# Minibinder mutations against an Oscillospiraceae phosphoesterase

Target sequence: MKIVVMSDSHGSYANLDKIVRRHSDADMFIHLGDGERELHTLFMKSPELEKKFHCCKGNCDYMNIIEIMQRTDIIDLPYGHRIFATHGDKFSVKSGTGRLMLEAKRFEADIVLYGHTHCRDNHYEDGIYILNPSSIYNPRDGKPAGYAVISVSEKGILIKEMDV

Starting binder: MAFEKFFLRALAANPRFREEKRQAEEELRRAGGGGERARQLREEIERLQENIRFTEQQFVLFPEVLEEWLAERAHHQ

Predicted starting complex, target first:
Amino acid sequence: MKIVVMSDSHGSYANLDKIVRRHSDADMFIHLGDGERELHTLFMKSPELEKKFHCCKGNCDYMNIIEIMQRTDIIDLPYGHRIFATHGDKFSVKSGTGRLMLEAKRFEADIVLYGHTHCRDNHYEDGIYILNPSSIYNPRDGKPAGYAVISVSEKGILIKEMDV
Amino acid sequence: MAFEKFFLRALAANPRFREEKRQAEEELRRAGGGGERARQLREEIERLQENIRFTEQQFVLFPEVLEEWLAERAHHQ
Repeated sequence: MKIVVMSDSHGSYANLDKIVRRHSDADMFIHLGDGERELHTLFMKSPELEKKFHCCKGNCDYMNIIEIMQRTDIIDLPYGHRIFATHGDKFSVKSGTGRLMLEAKRFEADIVLYGHTHCRDNHYEDGIYILNPSSIYNPRDGKPAGYAVISVSEKGILIKEMDV
Repeated sequence: MAFEKFFLRALAANPRFREEKRQAEEELRRAGGGGERARQLREEIERLQENIRFTEQQFVLFPEVLEEWLAERAHHQ
């Protein structure tokens, strides 16, 4: 199973479209928030893509024009894996991932996806994969604009960090 | 038309943004020109203007959907 994880597109339809076209074979796309305008444009142009998307509501998503957008999302995966996905603005993620870890354990999730900081994070703690793909438009950690690809198989979880 | 629901959601949001902007502009006039609240209101008004422009661009980008929508309203009213 191939999952493409993006966040914080902040008006860049071009970068969103580029990533989606590059990974047209993906089973799932996850947008972690702050992108409702370009998500709307994407779904207007390619309505069939909506069924492959999970969208989190970010702190800049005020228009409420994306029907599938949720504050947090719990996604069941093959082989007993589970994602806890959120934008992260309500979990103090600029001060660390401790609150996210508590919620992941509460929901029995082994993968945590968050955004908001525009900084890459990819580590493993207490049996939980923790991933922030950065921003696909304006990263704040001195690295290229980025996203991630998660591969789910019988052998486990593989996370690849990608440049836009 | 599968994309029609996305167009209609943007269209339905436009009146809400316009009313919110009107209320913020009225509050800004009452608050006067200086201070933290006035600065917050000006930022809110600018954000609402951008949202209004975005929702109104849908009429230009997808005129066939707009025509179908107007004809449907005229028929059912």

All structures here are computed rather than measured, so every effect on binding is a prediction.

## F6Y/R47Q/F54H

Predicted binding is reduced for F6Y/R47Q/F54H. In the starting binder, Phe6 lies against target Phe43, Met44, Pro47 and Glu50, Arg47 against target Tyr62, and Phe54 against target Arg37, His40, Met63 and Ile65. The mutant cannot be placed reliably, leaving the cause open.

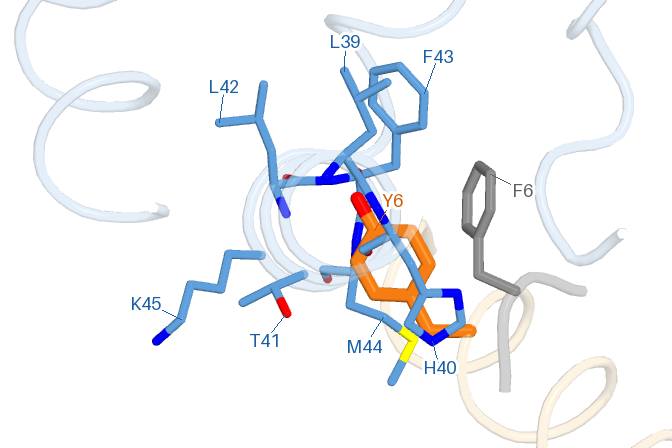
F6Y near target His40, Phe43 and Met44, overlaid on the earlier pose, with the old side chain gray, the new one orange and target residues blue. Only one of the repeated predictions is pictured each time, with dashes for its possible hydrogen bonds; the text counts only contacts that most of the models share.

## F6Y/E44L/F54H

F6Y/E44L/F54H leaves predicted binding about unchanged, and the starting design stays. The aromatic swaps now accompany a mutation at binder Glu44, which has no lasting target contact. The pose is uncertain, but the tie suggests those swaps can be tolerated.

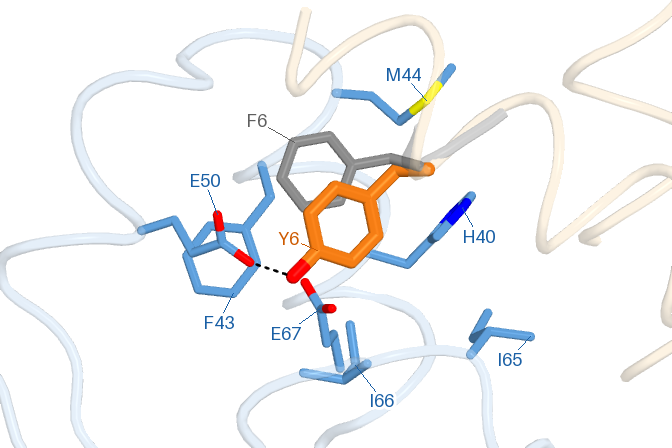
F6Y with target His40, Phe43, Met44 and Glu50.

## R16M/N51E/F62Y

R16M/N51E/F62Y ranks worse. Binder Arg16 hydrogen-bonds to the backbone of target Met63, which a methionine side chain cannot do. Binder Asn51 hydrogen-bonds to target Arg37, and binder Phe62 rests on target Met44. No dependable pose shows what their replacements do.

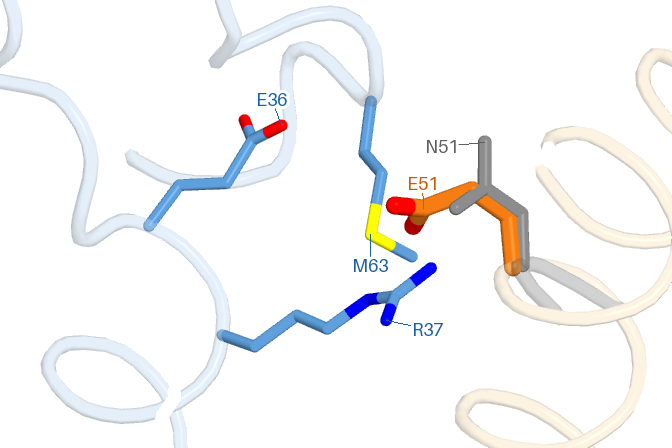
N51E near target Glu36, Arg37 and Met63, overlaid on the earlier pose.

## F6Y/R9F/F54H

By the model, F6Y/R9F/F54H is less likely to bind. Binder Arg9 donates hydrogen bonds to the backbone of target Asn64 and Ile65, and a phenyl ring has no donor. Since the other mutations were tolerated alongside E44L, R9F is a reasonable suspect, though the pose is unresolved.

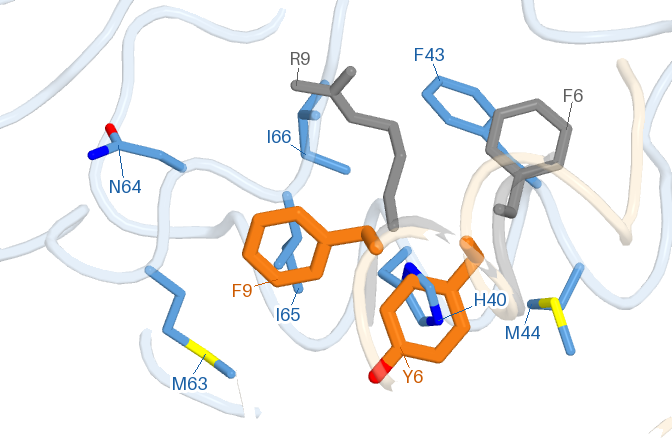
F6Y and R9F near target His40, Met44, Asn64 and Ile65, overlaid on the earlier pose.

## F7Y/A13I/Q58R

F7Y/A13I/Q58R is predicted to be deleterious. Binder Phe7 contacts target Met44, binder Ala13 grazes target Met63 and Ile65, and binder Gln58 hydrogen-bonds to target His40. Every replacement is larger, so crowding is possible, but the placement is too uncertain to tell.

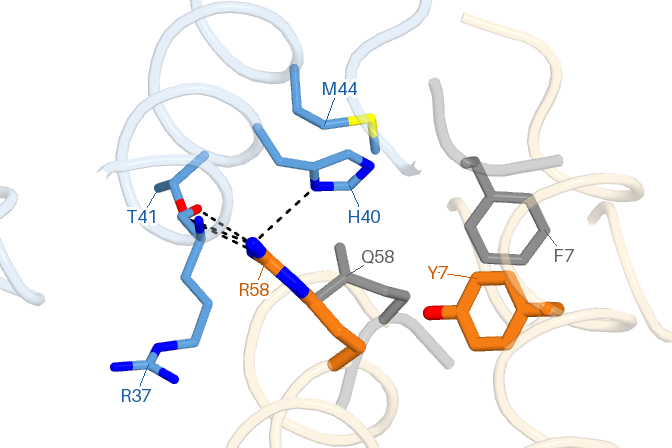
Q58R and F7Y with target Arg37, His40, Thr41 and Met44.

## A10K/R16K/N51F

With A10K/R16K/N51F, predicted binding falls. A long, charged lysine replaces binder Ala10 beside target His40 and Ile65, and the binder side chain reaching the backbone of target Met63 shortens. Phenylalanine also cannot reproduce binder Asn51's hydrogen bond to target Arg37. Any of these could matter, as no clear pose emerges.

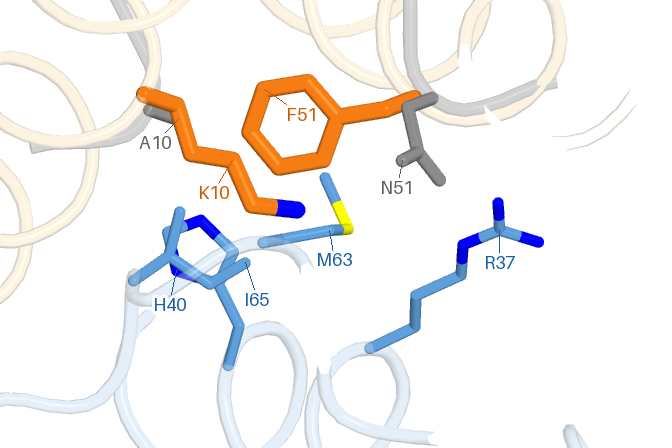
A10K and N51F near target Arg37, His40, Met63 and Ile65, overlaid on the earlier pose.

## A2P/E4L/E50L

A2P/E4L/E50L improves predicted binding and becomes the current lead. Binder Pro2 keeps alanine's contact with target Pro47, binder position 4 still has no steady partner, and binder Leu50 only brushes target Arg37, as glutamate did.

Elsewhere, binder Phe6 gains packing against target His40, and binder Leu61 against target Met44. Binder Lys5 loses its salt bridge to target Glu67, while binder Arg9 and Gln58 lose hydrogen bonds to target Asn64 and His40, respectively. The mutated residues' own contacts do not explain the gain.

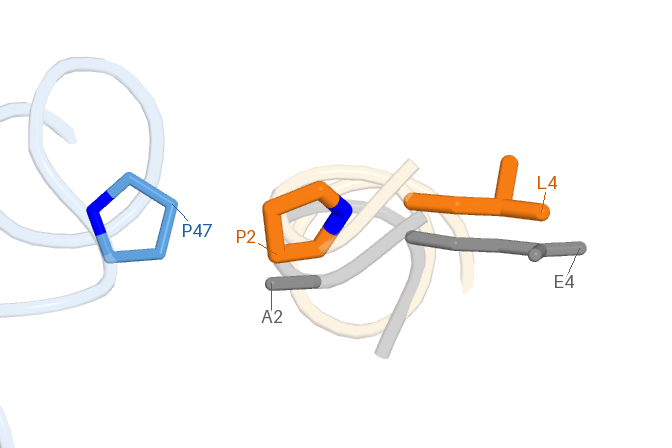
A2P and E4L with target Pro47.

## K5R/F6L/N51T

Predicted binding is sharply reduced for K5R/F6L/N51T. Arginine keeps the charge that pairs binder Lys5 with target Glu50. Leucine, however, removes binder Phe6's broad ring from the groove around target Phe43, and threonine may be too short to reach target Arg37. These are inferences without a trustworthy pose.

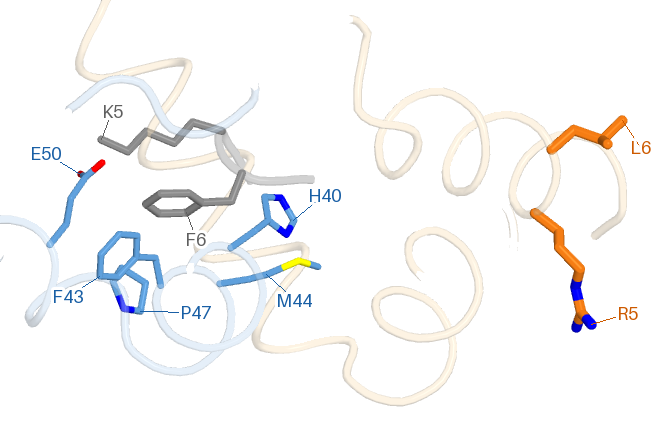
F6L and K5R near target His40, Phe43, Met44 and Glu50, overlaid on the earlier pose.

## F6Y/N51D/F54H

F6Y/N51D/F54H ranks far better and takes over as the current lead. Binder Tyr6 retains phenylalanine's packing and backbone hydrogen bond to target His40, and adds a hydrogen bond to target Glu50. Binder Asp51 turns the hydrogen bond with target Arg37 into a salt bridge while staying against target Met63.

Binder His54 still lies on target Arg37 and Met63, loses target Ile65, and now hydrogen-bonds to target His40. Binder Leu61 also reaches target Lys45. Similar shapes with better-matched polar groups probably explain the gain. F6Y/F54H brought no benefit in earlier mutants, so Asp51 or the updated background may be needed.

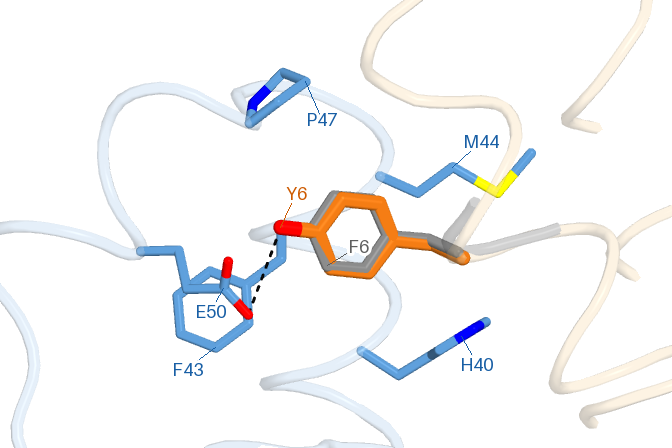
F6Y with target His40, Phe43, Met44, Pro47 and Glu50.

## F7V/L61M/F62G

The model finds F7V/L61M/F62G much less likely to bind. Binder Phe7, Leu61 and Phe62 all surround target Met44. The mutant has no settled pose, but losing the rings plausibly uncovers that methionine, and glycine may destabilize the binder helix.

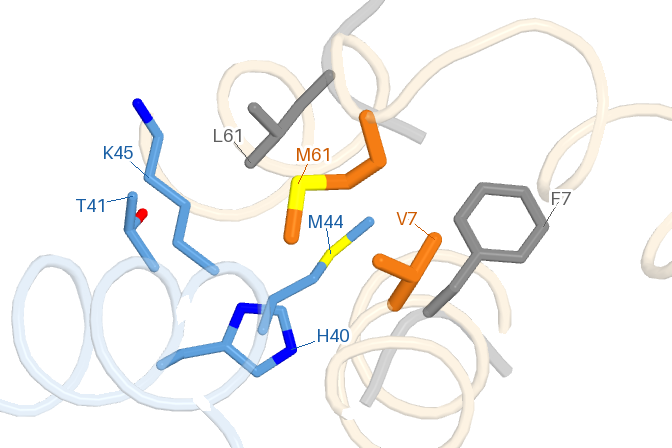
L61M and F7V near target Met44 and Lys45, overlaid on the earlier pose.

## F7I/F17Y/L50I

F7I/F17Y/L50I ranks far worse. In the current lead, binder Phe7, Phe17 and Leu50 lean on target Met44, Met63 and Arg37, respectively. Isoleucine's branching or tyrosine's hydroxyl might disturb the fit, but the mutant's contacts cannot be determined.

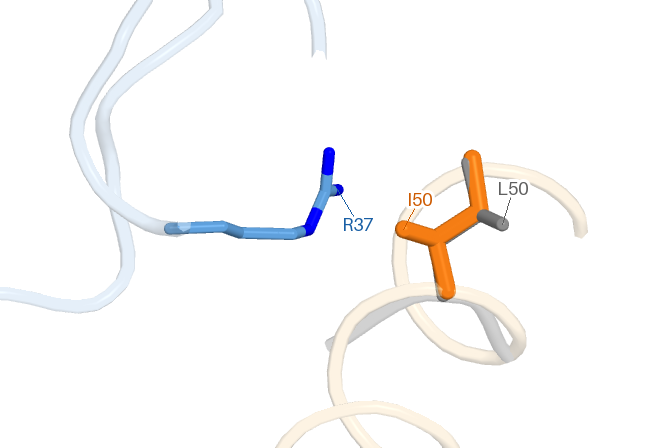
L50I near target Arg37, overlaid on the earlier pose.

## P2A/Y6Q/F62Y

P2A/Y6Q/F62Y is predicted to be strongly deleterious. Alanine already contacted target Pro47 in the starting binder. Likelier costs are the loss of binder Tyr6's ring and a hydroxyl added to binder Phe62 beside nonpolar target Met44, although no firm pose confirms either.

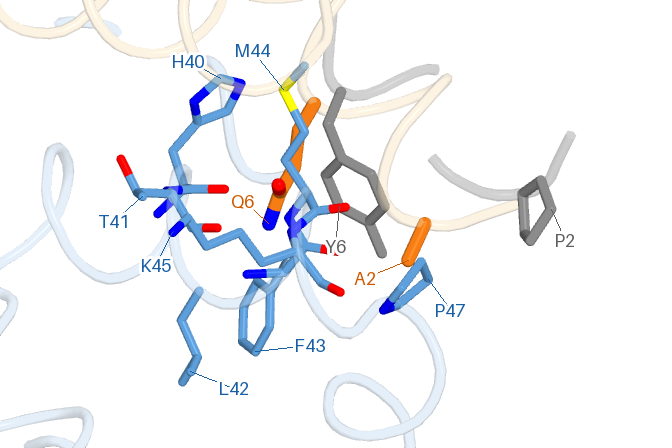
Y6Q and P2A near target Phe43, Met44 and Pro47, overlaid on the earlier pose.

## K5Q/Y6K/D51N

Predicted binding drops steeply with K5Q/Y6K/D51N. The mutations remove the charges that pair binder Lys5 with target Glu50 and binder Asp51 with target Arg37, along with binder Tyr6's ring. The pose is unreliable, and these losses cannot be separated.

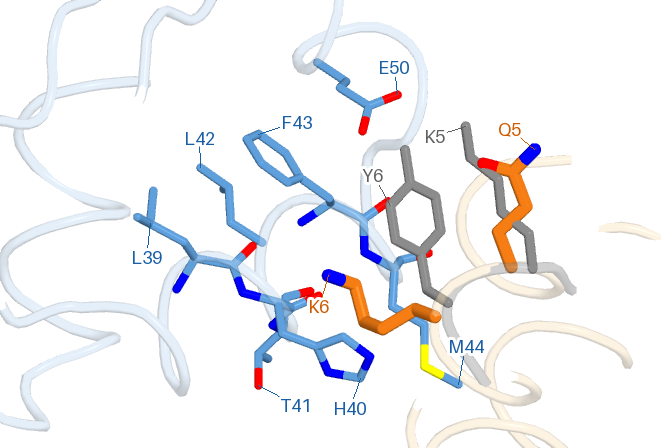
Y6K and K5Q near target His40, Phe43, Met44 and Glu50, overlaid on the earlier pose.

## Y6G/Q58A/L61V

Y6G/Q58A/L61V is far less likely to bind, by the model. Binder Tyr6 loses its whole side chain, binder Gln58 is trimmed where it meets target His40, and binder Leu61 shortens beside target Met44 and Lys45. An underfilled interface seems likely, though the binder's placement is undefined.

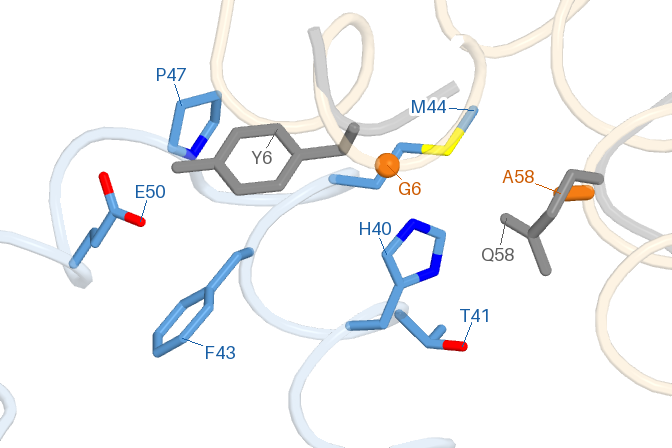
Y6G and Q58A near target His40, Phe43 and Met44, overlaid on the earlier pose.

## Y6F/L50R/H54F

Y6F/L50R/H54F greatly reduces predicted binding. The restored phenylalanines still pack, but binder position 6 loses its hydrogen bond to target Glu50, and position 54 its bond to target His40. Binder Gln58 regains a hydrogen bond to that histidine. Binder Arg50 replaces leucine's packing with a positive charge close to target Arg37, so repulsion and lost hydrogen bonds may both contribute.

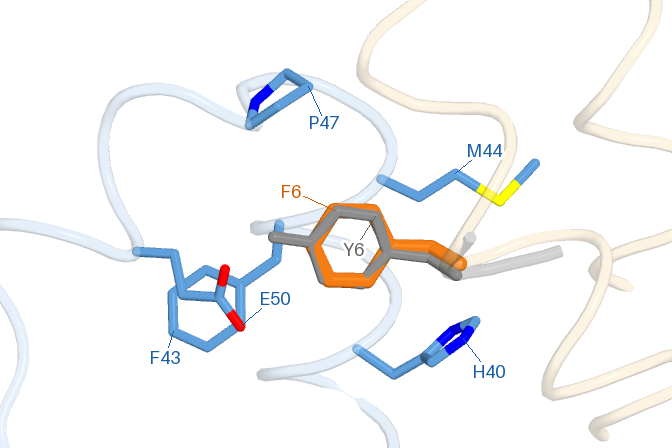
Y6F with target His40, Phe43, Met44, Pro47 and Glu50.

## F3Q/E44F/L48F

F3Q/E44F/L48F ranks much worse. Of these binder residues, only Phe3 steadily touches the target, at Met44. Losing that nonpolar contact is a plausible cause, but the pose is doubtful and the added rings could affect the binder's own fold.

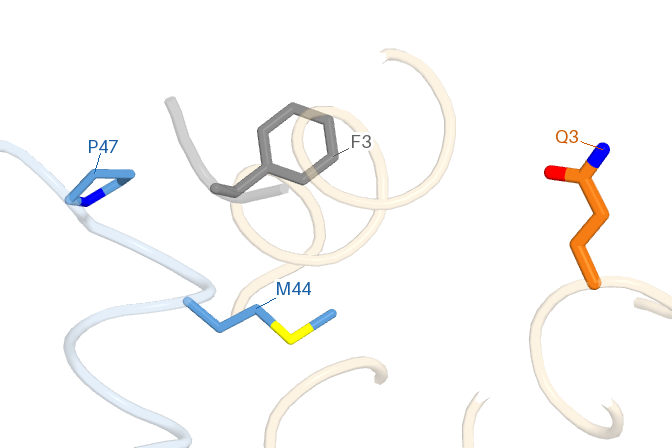
F3Q near target Met44 and Pro47, overlaid on the earlier pose.

## K5Y/R9N/L48M

The predicted effect of K5Y/R9N/L48M is strongly deleterious. In the current lead, binder Lys5 and Arg9 form salt bridges with target Glu50 and Glu67, respectively, while binder Leu48 has no stable partner. Neutral replacements cannot supply those charge pairs, which may explain the result, though no convincing pose is found.

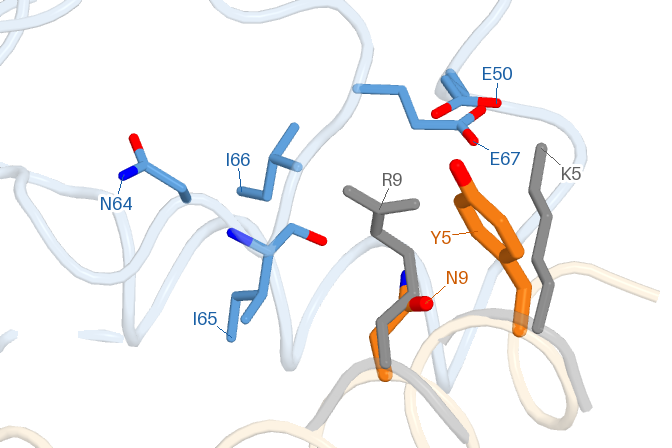
R9N and K5Y near target Glu50, Ile65 and Glu67, overlaid on the earlier pose.

## L48N/Q58I/V65L

Predicted binding is improved by L48N/Q58I/V65L, which becomes the current lead. Binder Ile58 keeps glutamine's packing on target His40 and extends it to target Met44. Binder Leu65 settles against that methionine, which valine only skimmed, while binder Phe7 loses contact with it. Binder Asn48, like leucine, has no steady target contact. Better nonpolar coverage of target Met44 is the likely benefit, though no mutation is isolated.

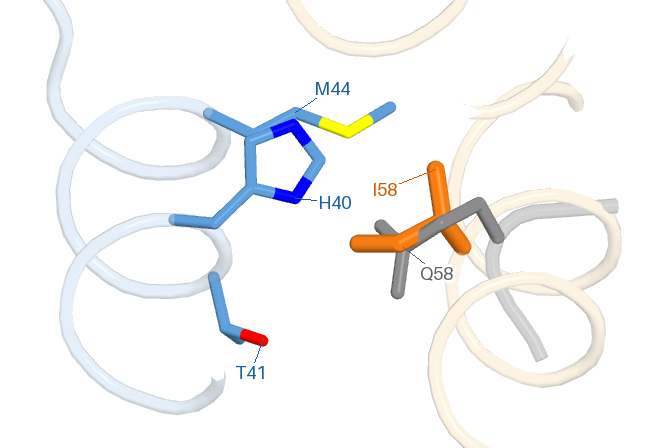
Q58I with target His40, Thr41 and Met44.

## The final design

The best design combines A2P/E4L/E50L, F6Y/N51D/F54H and L48N/Q58I/V65L. It ranks far better than the start, and its interface is modeled with confidence.

Final binder: MPFLKYFLRALAANPRFREEKRQAEEELRRAGGGGERARQLREEIERNQLDIRHTEQIFVLFPELLEEWLAERAHHQ

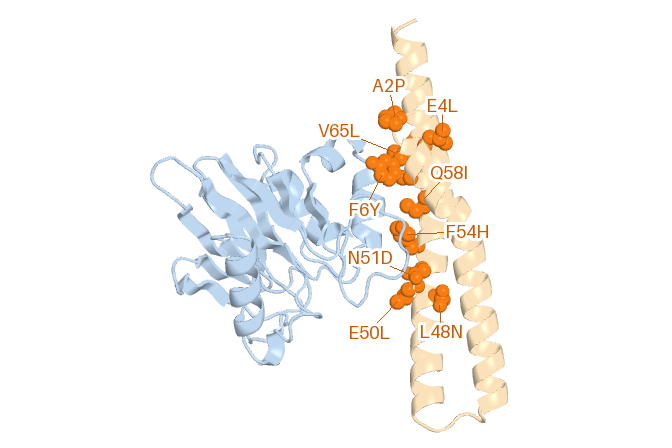
The final complex, with the target pale blue, the binder pale orange and side chains that differ from the start as orange spheres.

## What this target wants

The predictions favor a nonpolar surround for target Met44, supplied by binder Phe3, Ile58, Leu61, Phe62 and Leu65. Binder position 6 favors an aromatic ring spanning target His40, Phe43, Met44 and Pro47, with tyrosine also hydrogen-bonding to target Glu50.

Around that patch, they favor matched polar groups. Binder Lys5 and Arg9 pair with target Glu50 and Glu67, and binder His54 hydrogen-bonds to target His40. Target Arg37 is met by acidic binder Asp51, with nonpolar Leu50 alongside. At the target's loop, binder Arg16 bonds to the backbone of Met63, binder Phe17 covers its side chain, and binder Arg47 rests on target Tyr62.

The predictions argue against nonaromatic residues at binder position 6, smaller side chains around target Met44, neutralizing the salt bridges, and positive charge beside target Arg37. Because the mutations came in groups, these preferences are firmer for the combinations than for any single residue.